Researcher: A tryptophan on one of the target's strands stands out at this site. The target is a bacterial YggS family pyridoxal phosphate-dependent enzyme, or possibly one domain of it, with this sequence: MQEARAKIPLLPSHLRWHFIGHLQKNKIRHALPLFEMIHSVDSLGLAQAIDRIAQEDGLHLRILLEVNVAGEGSKFGFKTTTLRAELESLLMLSRLSIEGLMCIPPLAEEPEASRRYFVELRELRDAIEKEFQVKLPQLSMGMTNDYSVAVEEGATLVRVGTAIFGERRRRNTD

The starting design is a 64-residue minibinder: DEDYIKIPQMVVRVRPAGTDTSGVDPFIAVGEDFDMSEFENVEVKTKVVNIKDYQLVFFALKKI

This is the structural model for those sequences.
């Protein structure tokens, strides 16, 4: 966080910054002015902390809610039952614009193994829109090895590493 | 090869095929402890990828 605070303002202003990863509560105030969107809001307590600091600092933040679509395990993300139980409270947070959902499925060797999680996230988004009469336009899902599958299932944002530009040695003799 | 900065992730919008690719802003995704030691003077390079009826514009940061 400290390095991001020092460098981001000095970099070209057309670079736009998103936060993905665990945001510790003591780092919120430093993060909020740097990032256009936070994808990794995974608890009501974190959302309330962001909202409170945004109120204090006169900011509005765009967020995605991170969902644990796999269900089992100790990964980050709202359980779907918890998210639905707490969504009304989340929607009342006046400094936050909840624009959609995000997931990071279990790592799989084949891209098709991720498809069911992308379907689950989309179907959850659709169900929440219907139940709570809200718009959740963004689905942040799909990474380097499975983004094509995620796009087919309705991803609006994908997250890929620079390895996708991987260097290719020339073998051409012409 | 070492002309490019290694970024952890880029966030890429899924857009309709045929969308104008000029002026697309790069979205860089970072976590709390991202190493920014190489981030200085950079040039953005883009690569357009089409998947069915959709367009993605991928980015790399080249050191100047």
């Amino acid at each position: 966080m400290q390095e991001a605070r020092a460098k981001i303002p000095l970099l070209p202003s057309h670079l736009r910054w998103h936060f993905i990863g665990h945001l510790q509560k003591n780092k919120i105030r430093h993060a909020l002015p740097l990032f256009e969107m936070i994808h990794s809001v995974d608890s009501l307590g974190l959302a309330q902390a962001i909202d409170r600091i945004a109120q204090e600092d006169g900011l509005h933040l765009r967020i995605l809610l991170e969902v644990n679509v796999a269900g089992e395990g100790s990964k980050f993300g709202f359980k779907t039952t918890t998210l639905r139980a707490e969504l009304e409270s989340l929607l009342m947070l006046s400094r936050l614009s909840i624009e959609g959902l995000m997931c990071i499925p279990p790592l799989a060797e084949e891209p098709e193994a991720s498809r069911r999680y992308f379907v689950e996230l989309r179907e959850l988004r659709d169900a929440i829109e219907k139940e709570f009469q809200v718009k959740l336009p963004q689905l942040s899902m799909g990474m380097t090895n499975d983004y094509s599958v995620a796009v087919e299932e309705g991803a609006t944002l994908v997250r890929v590493g620079t390895a996708i530009f991987g260097e290719r040695r020339r073998r051409n003799t012409d | 090869d070492e002309d490019y900065i290694k970024i952890p992730q880029m966030v890429v919008r899924v857009r309709p095929a045929g969308t104008d690719t000029s002026g697309v802003d790069p979205f860089i995704a970072v976590g709390e402890d991202f190493d920014m030691s190489e981030f200085e003077n950079v040039e953005v390079k883009t690569k357009v990828v089409n998947i069915k009826d959709y367009q993605l514009v991928f980015f790399a940061l080249k050191k100047i």

How does it sit?

Modeller: The binder's second strand pairs with the target strand carrying that tryptophan, Trp17, and its first strand pairs with the target around Val158 and Val160. Its remaining strands reach the target's Tyr147, Val151 and Phe165. All structures and outcomes here are computed predictions, and none has been checked by experiment. Each variant edits the baseline, the best design so far, and is compared with it.

Researcher: What happens with aspartate 1 to tyrosine and phenylalanine 34 to leucine?

Modeller: The variant ranks worse. The binder's first residue, previously without a lasting contact, now lies against the target's Phe165, Gly166 and Glu167 and hydrogen-bonds to the backbone there. Loop position 34 stays marginal. These contacts don't explain the decline.

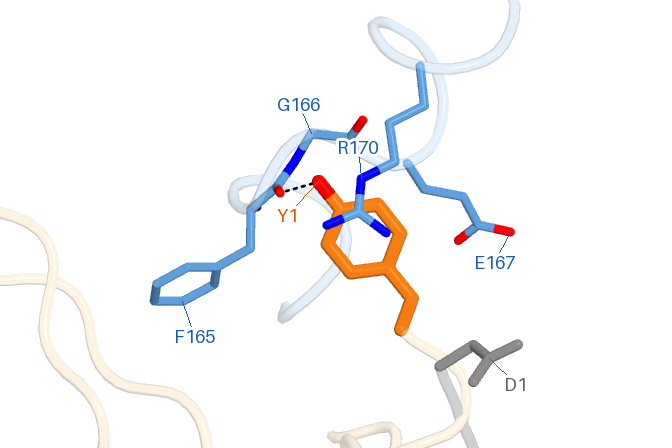
Aspartate 1 to tyrosine near the target's Phe165, Gly166 and Glu167, with the old side chain gray, the new one orange and target residues blue. Each close-up shows one of several predicted models, with close polar atoms joined by dashes; some don't hold up in repeat predictions, and the text doesn't count them.

Researcher: And phenylalanine 58 to histidine?

Modeller: Predicted affinity falls. From the binder's fourth strand, Phe58 nestles among the target's Tyr147, Val160, Ile164 and Phe165. Histidine loses Ile164, and a smaller, more polar ring probably suits this hydrophobic patch less well.

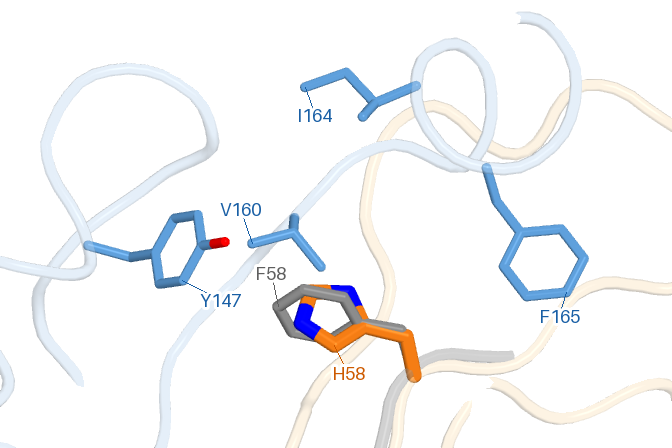
Phenylalanine 58 to histidine among the target's Tyr147, Val160, Ile164 and Phe165.

Researcher: How does methionine 36 to tyrosine fare?

Modeller: It ranks level with the baseline. The binder's loop residue Met36 touches the target's Glu3, Ala4, Lys7 and Trp17, with backbone hydrogen bonds to Glu3 and Lys7. Tyrosine gives up those bonds and settles against Ile8, Leu11 and Trp17, so new hydrophobic contact may offset the loss.

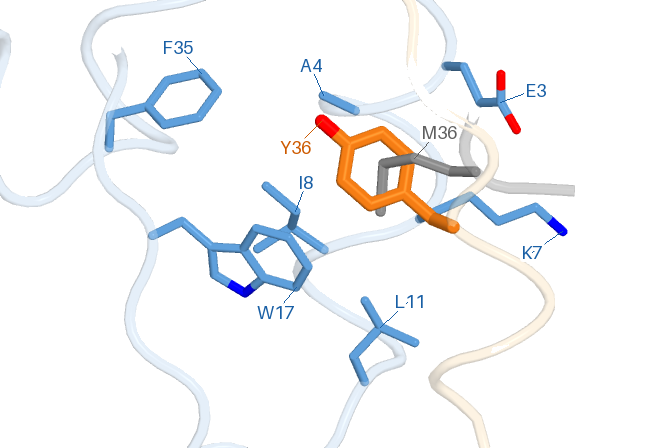
Methionine 36 to tyrosine near the target's Glu3, Lys7, Ile8, Leu11 and Trp17.

Researcher: What about alanine 29 to proline?

Modeller: That is expected to be a weaker binder. Both residues touch the target's Ile20 from the second strand, though the binder's Met36 loses its hold on the target's Glu3. Proline restricts the backbone and has no amide hydrogen, so it may strain this paired strand.

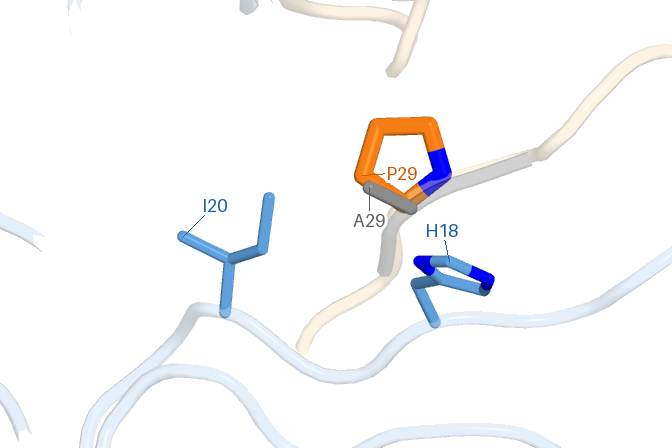
Alanine 29 to proline beside the target's His18 and Ile20.

Researcher: Take glutamate 32 to valine with lysine 52 to methionine.

Modeller: Predicted affinity holds steady. These binder loop positions lose their salt bridges to the target's Lys27 and Glu152, respectively. Valine instead meets the target's Phe19, methionine adds Val151, and the binder's Asp33 takes over the bridge to the target's Lys27. The original charge pairs seem replaceable.

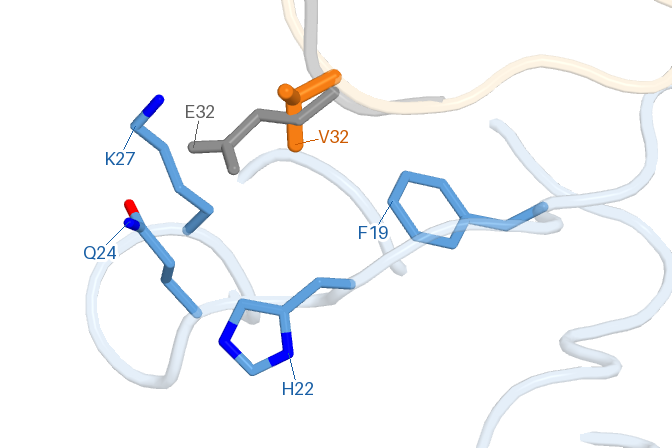
Glutamate 32 to valine near the target's Phe19, Gln24 and Lys27.

Researcher: Suppose we combine aspartate 25 to methionine and phenylalanine 59 to glutamate.

Modeller: Predicted affinity is lower. The binder's loop position 25 trades a salt bridge with the target's Arg16 for contact with His14. On the fourth strand, position 59 loses its faint contact with the target's Phe165. The whole binder also shifts, so neither edit can be singled out.

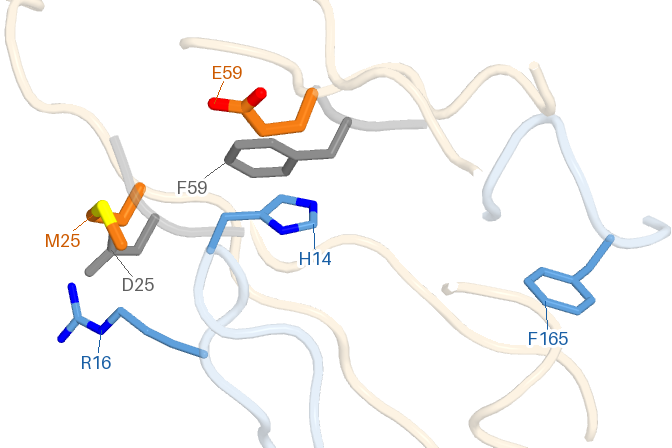
Aspartate 25 to methionine and phenylalanine 59 to glutamate, with the target's His14, Arg16 and Phe165.

Researcher: What comes of isoleucine 5 to leucine with leucine 56 to tryptophan?

Modeller: This variant ranks far worse. The binder's loop position 5 only grazes the target's Thr162 either way. Leu56, on the fourth strand, rests against the target's Tyr147 and Val151, whereas tryptophan keeps Val151 and exchanges Tyr147 for Val158. The large ring may fit poorly, although it isn't tested alone.

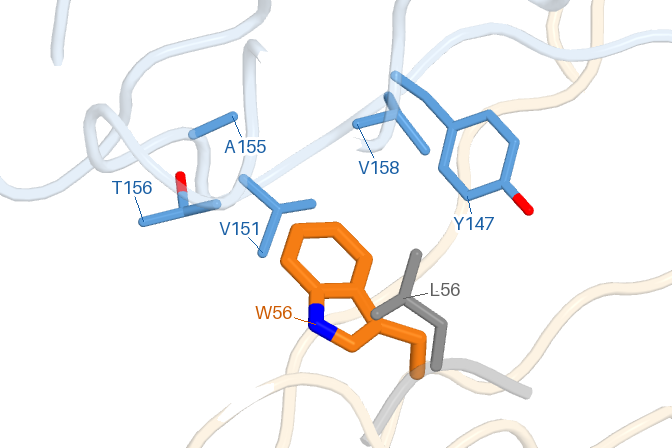
Leucine 56 to tryptophan near the target's Tyr147, Val151 and Val158.

Researcher: And alanine 60 to serine?

Modeller: It ranks better and becomes the baseline. Both side chains lie against the target's Phe165 from the binder's fourth strand. Serine adds a hydroxyl but shows no new hydrogen bond to the target, leaving the gain unexplained.

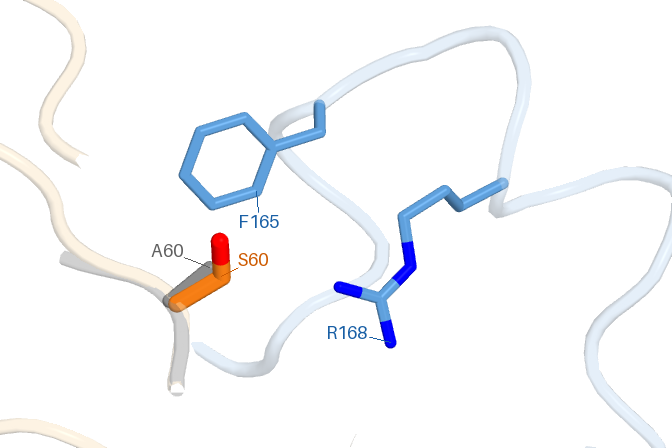
Alanine 60 to serine near the target's Phe165 and Arg168.

Researcher: How about glutamine 9 to aspartate and methionine 36 to aspartate?

Modeller: Predicted affinity falls sharply. On the binder's first strand, position 9 goes from light contacts to resting against the target's Val160. Position 36 loses Trp17 and its backbone bonds to the target's Glu3 and Lys7, merely brushing that region. Both edits put a carboxylate near hydrophobic surface, so either could be costly.

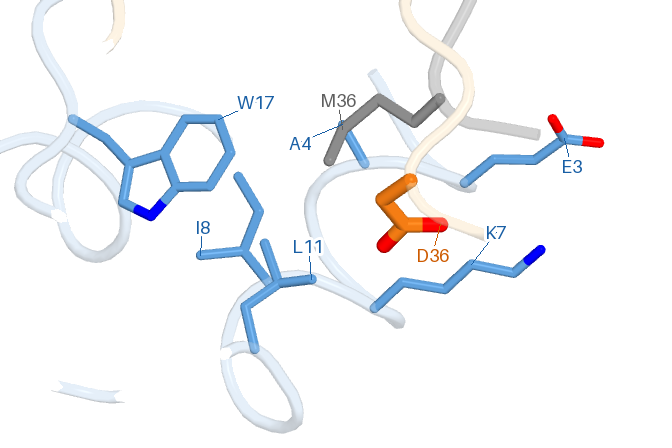
Methionine 36 to aspartate near the target's Glu3, Lys7, Ile8, Leu11 and Trp17.

Researcher: What does arginine 13 to threonine do alongside valine 30 to glutamine?

Modeller: The result is expected to be a weaker binder. On the first strand, threonine scarcely reaches the target's Leu157, which arginine lies against. On the second, glutamine keeps the backbone bonds to the target's His18 and Ile20 but loses valine's contacts with Trp17 and Phe35. Reduced packing at either position could be responsible.

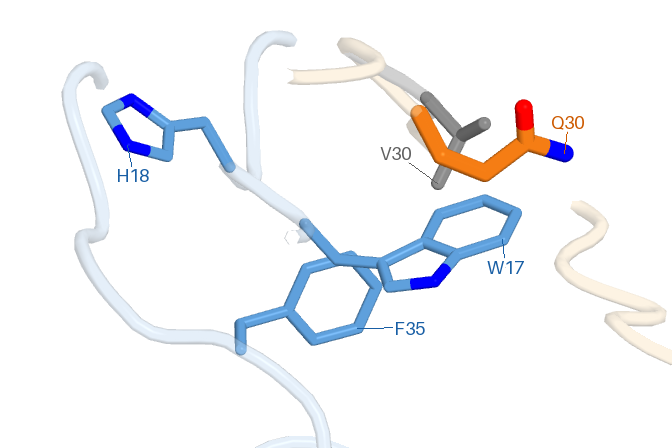
Valine 30 to glutamine near the target's Trp17, His18 and Phe35.

Researcher: Consider proline 26 to lysine with phenylalanine 27 to lysine.

Modeller: Predicted affinity rises, and both edits join Ser60 in the baseline. The binder's Lys26 keeps the backbone bond to the target's Arg16 and adds another to His14, plausibly using the amide hydrogen that proline lacks. The binder's Lys27 still lies along the target's Arg16 and His18 and gains a salt bridge with Glu36. Either change to the second strand could contribute.

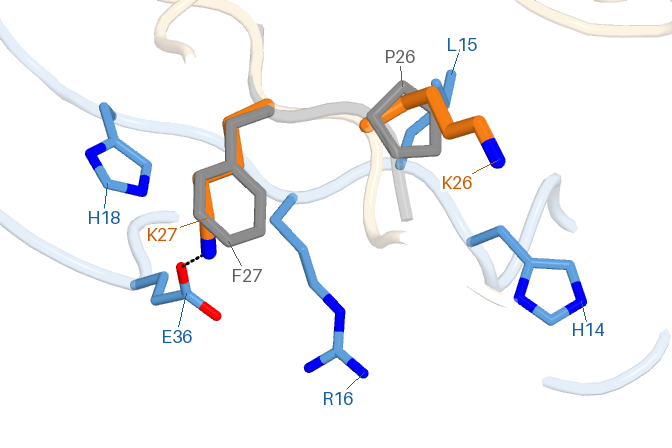
Proline 26 to lysine and phenylalanine 27 to lysine, with the target's His14, Arg16, His18 and Glu36.

Researcher: What if the binder then takes lysine 27 to arginine?

Modeller: The ranking is essentially unchanged. Arginine keeps the contacts with the target's Arg16 and His18 and the bridge to Glu36, as one might expect of another long, positive side chain.

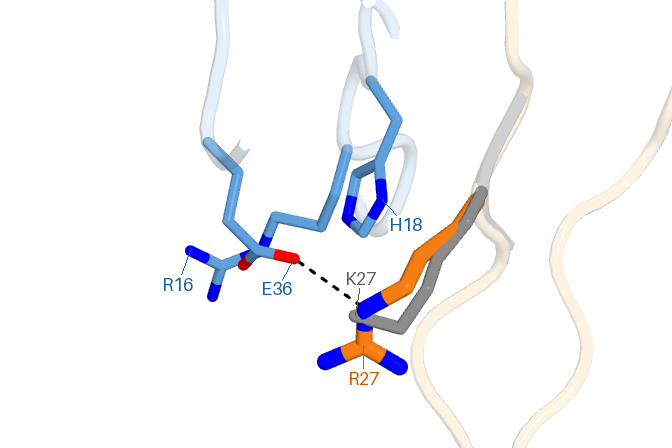
Lysine 27 to arginine beside the target's Arg16, His18 and Glu36.

Researcher: And valine 30 to alanine with glycine 31 to leucine?

Modeller: Together they rank worse. The binder's Ala30 keeps its backbone pairing and the target's Phe35 but no longer reaches Trp17. Leu31, in the adjoining loop, meets the target's Gly21. Shrinking the valine may be the cause, but replacing a flexible glycine could also matter.

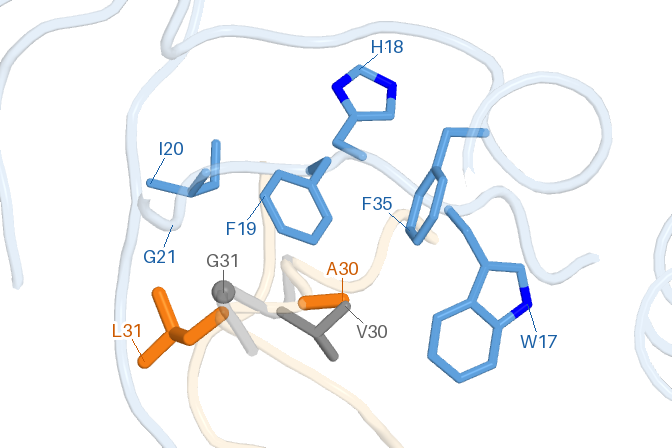
Valine 30 to alanine and glycine 31 to leucine near the target's Trp17, Gly21 and Phe35.

Researcher: How does aspartate 25 to asparagine compare?

Modeller: Predicted affinity stays about where it is. Asparagine still touches the target's Arg16, losing both the salt bridge and an unfavorable approach to the target's Glu36. Those effects may cancel. Losing this bridge need not explain the earlier methionine variant's decline.

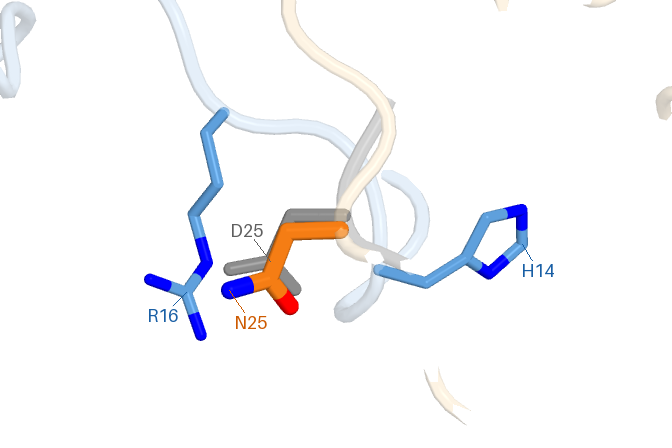
Aspartate 25 to asparagine near the target's His14 and Arg16.

Researcher: What about the binder's lysine 27 to phenylalanine, with methionine 36 to arginine?

Modeller: It ranks on a par with the baseline. Phenylalanine keeps the target's Arg16 and His18 without the Glu36 bridge. Arginine, like methionine in this baseline, touches the target's Trp17 and Leu34, and it adds a hydrogen bond to Leu34's backbone. This hints that position 26 drives the earlier gain, unless arginine is masking a loss.

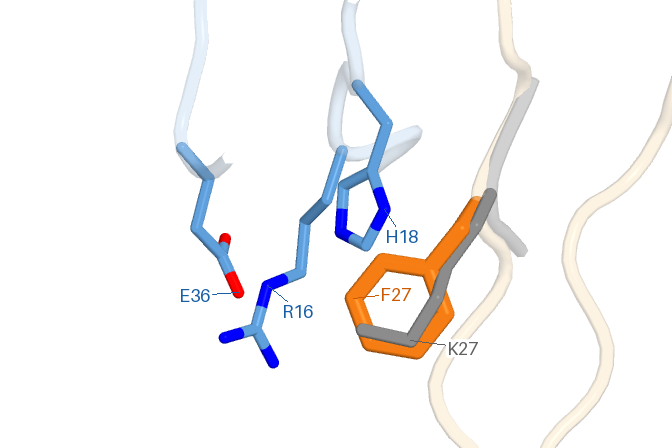
Lysine 27 to phenylalanine beside the target's Arg16, His18 and Glu36.

Researcher: And valine 14 to leucine with phenylalanine 39 to tyrosine?

Modeller: There is little change in predicted affinity. Leucine preserves the binder's contacts with the target's Val151, Ala155 and Thr156, including the backbone bond to Thr156. Tyrosine still meets the target's Leu15 and Trp17. Both loop positions appear to accept a similar, slightly larger residue.

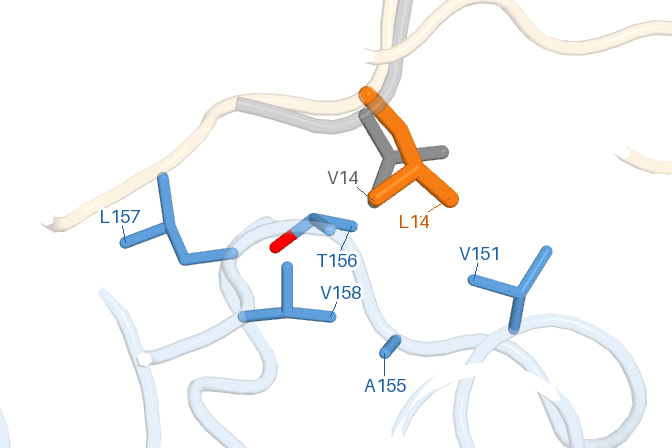
Valine 14 to leucine near the target's Val151, Ala155 and Thr156.

Researcher: What follows from glutamine 9 to tyrosine and valine 11 to asparagine?

Modeller: The variant is expected to be a much weaker binder. Its placement is too uncertain to read new contacts. In the baseline, the binder's Gln9 skims the target's Ile20, Met143, Arg159 and Val160, while Val11 sits against His18, His39 and Leu157. Added bulk at 9 or polarity at 11 might unsettle the first strand.

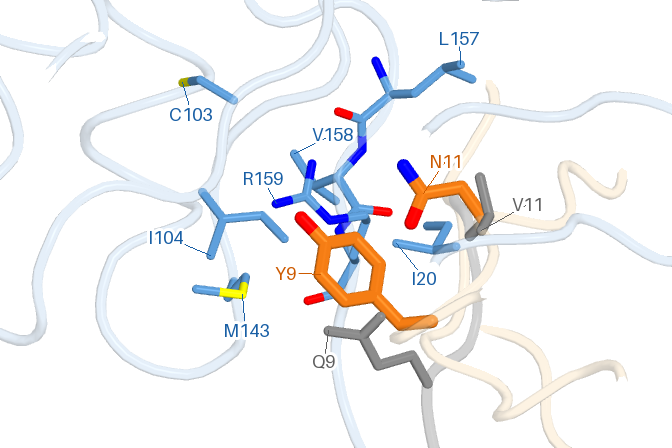
Glutamine 9 to tyrosine and valine 11 to asparagine, laid onto the baseline's pose near the target's Ile20, Met143, Leu157 and Arg159.

Researcher: How do alanine 29 to glycine and lysine 45 to leucine fare?

Modeller: They rank much like the baseline. Glycine loosens the contact with the target's Ile20, and position 45, on the binder's third strand, stays at the fringe of the target's Phe165. Alanine's methyl seems dispensable, which fits the idea that proline's trouble lies in the backbone.

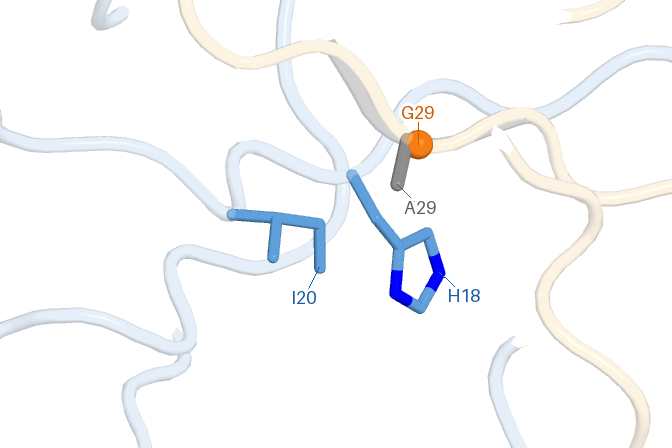
Alanine 29 to glycine beside the target's His18 and Ile20.

Researcher: And valine 30 to serine?

Modeller: Predicted affinity is lower. Serine keeps the backbone bonds and touches the target's Trp17, but loses Phe35. This edit isolates the binder's position 30, and like the glutamine and alanine variants it suggests that valine's branched hydrophobic side chain is valuable for reaching both rings.

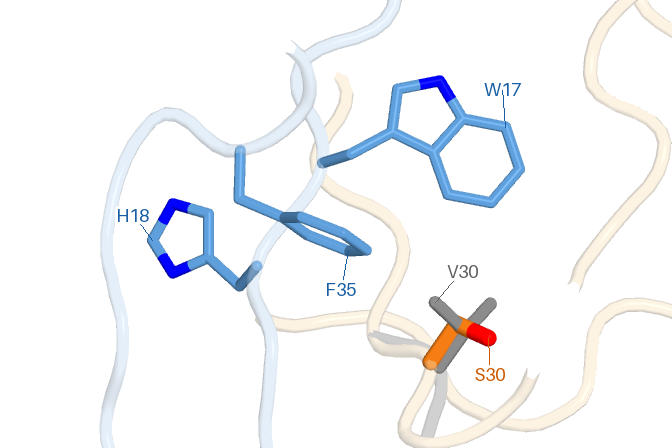
Valine 30 to serine near the target's Trp17, His18 and Phe35.

Researcher: Which design is best overall?

Modeller: The one carrying alanine 60 to serine, proline 26 to lysine and phenylalanine 27 to lysine. It ranks better than the start, and its interface is predicted with confidence. Its sequence is: DEDYIKIPQMVVRVRPAGTDTSGVDKKIAVGEDFDMSEFENVEVKTKVVNIKDYQLVFFSLKKI

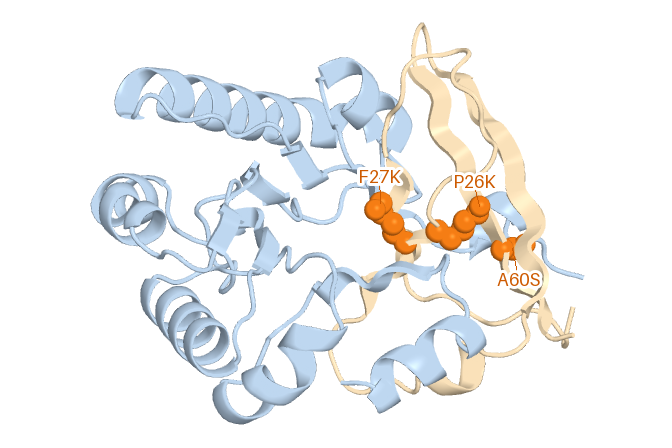
The whole final complex, with the target pale blue, the binder pale orange and side chains that differ from the start as orange spheres.

Researcher: So what does this target want from a binder?

Modeller: The predictions favor backbone pairing backed by well-fitted hydrophobic side chains. Binder positions 10, 12 and 14 pair with the target's Val160, Val158 and Thr156, while 26, 28 and 30 pair along its stretch from His14 to Ile20. The clearest side-chain preferences are valine at 30, against the target's Trp17 and Phe35, phenylalanine at 58, in the patch around its Ile164, and serine over alanine at 60. Paired edits also argue for keeping the binder's Gln9, Val11 and Leu56, and a side chain at 36 long enough to reach the target's Trp17. Binder position 27 accepts a long positive or aromatic residue, and individual salt bridges seem to count for little. The predictions favor avoiding proline in the second strand, smaller or more polar residues at 30 and 58 and, less certainly, extra bulk at 56 or aspartate at 9 and 36.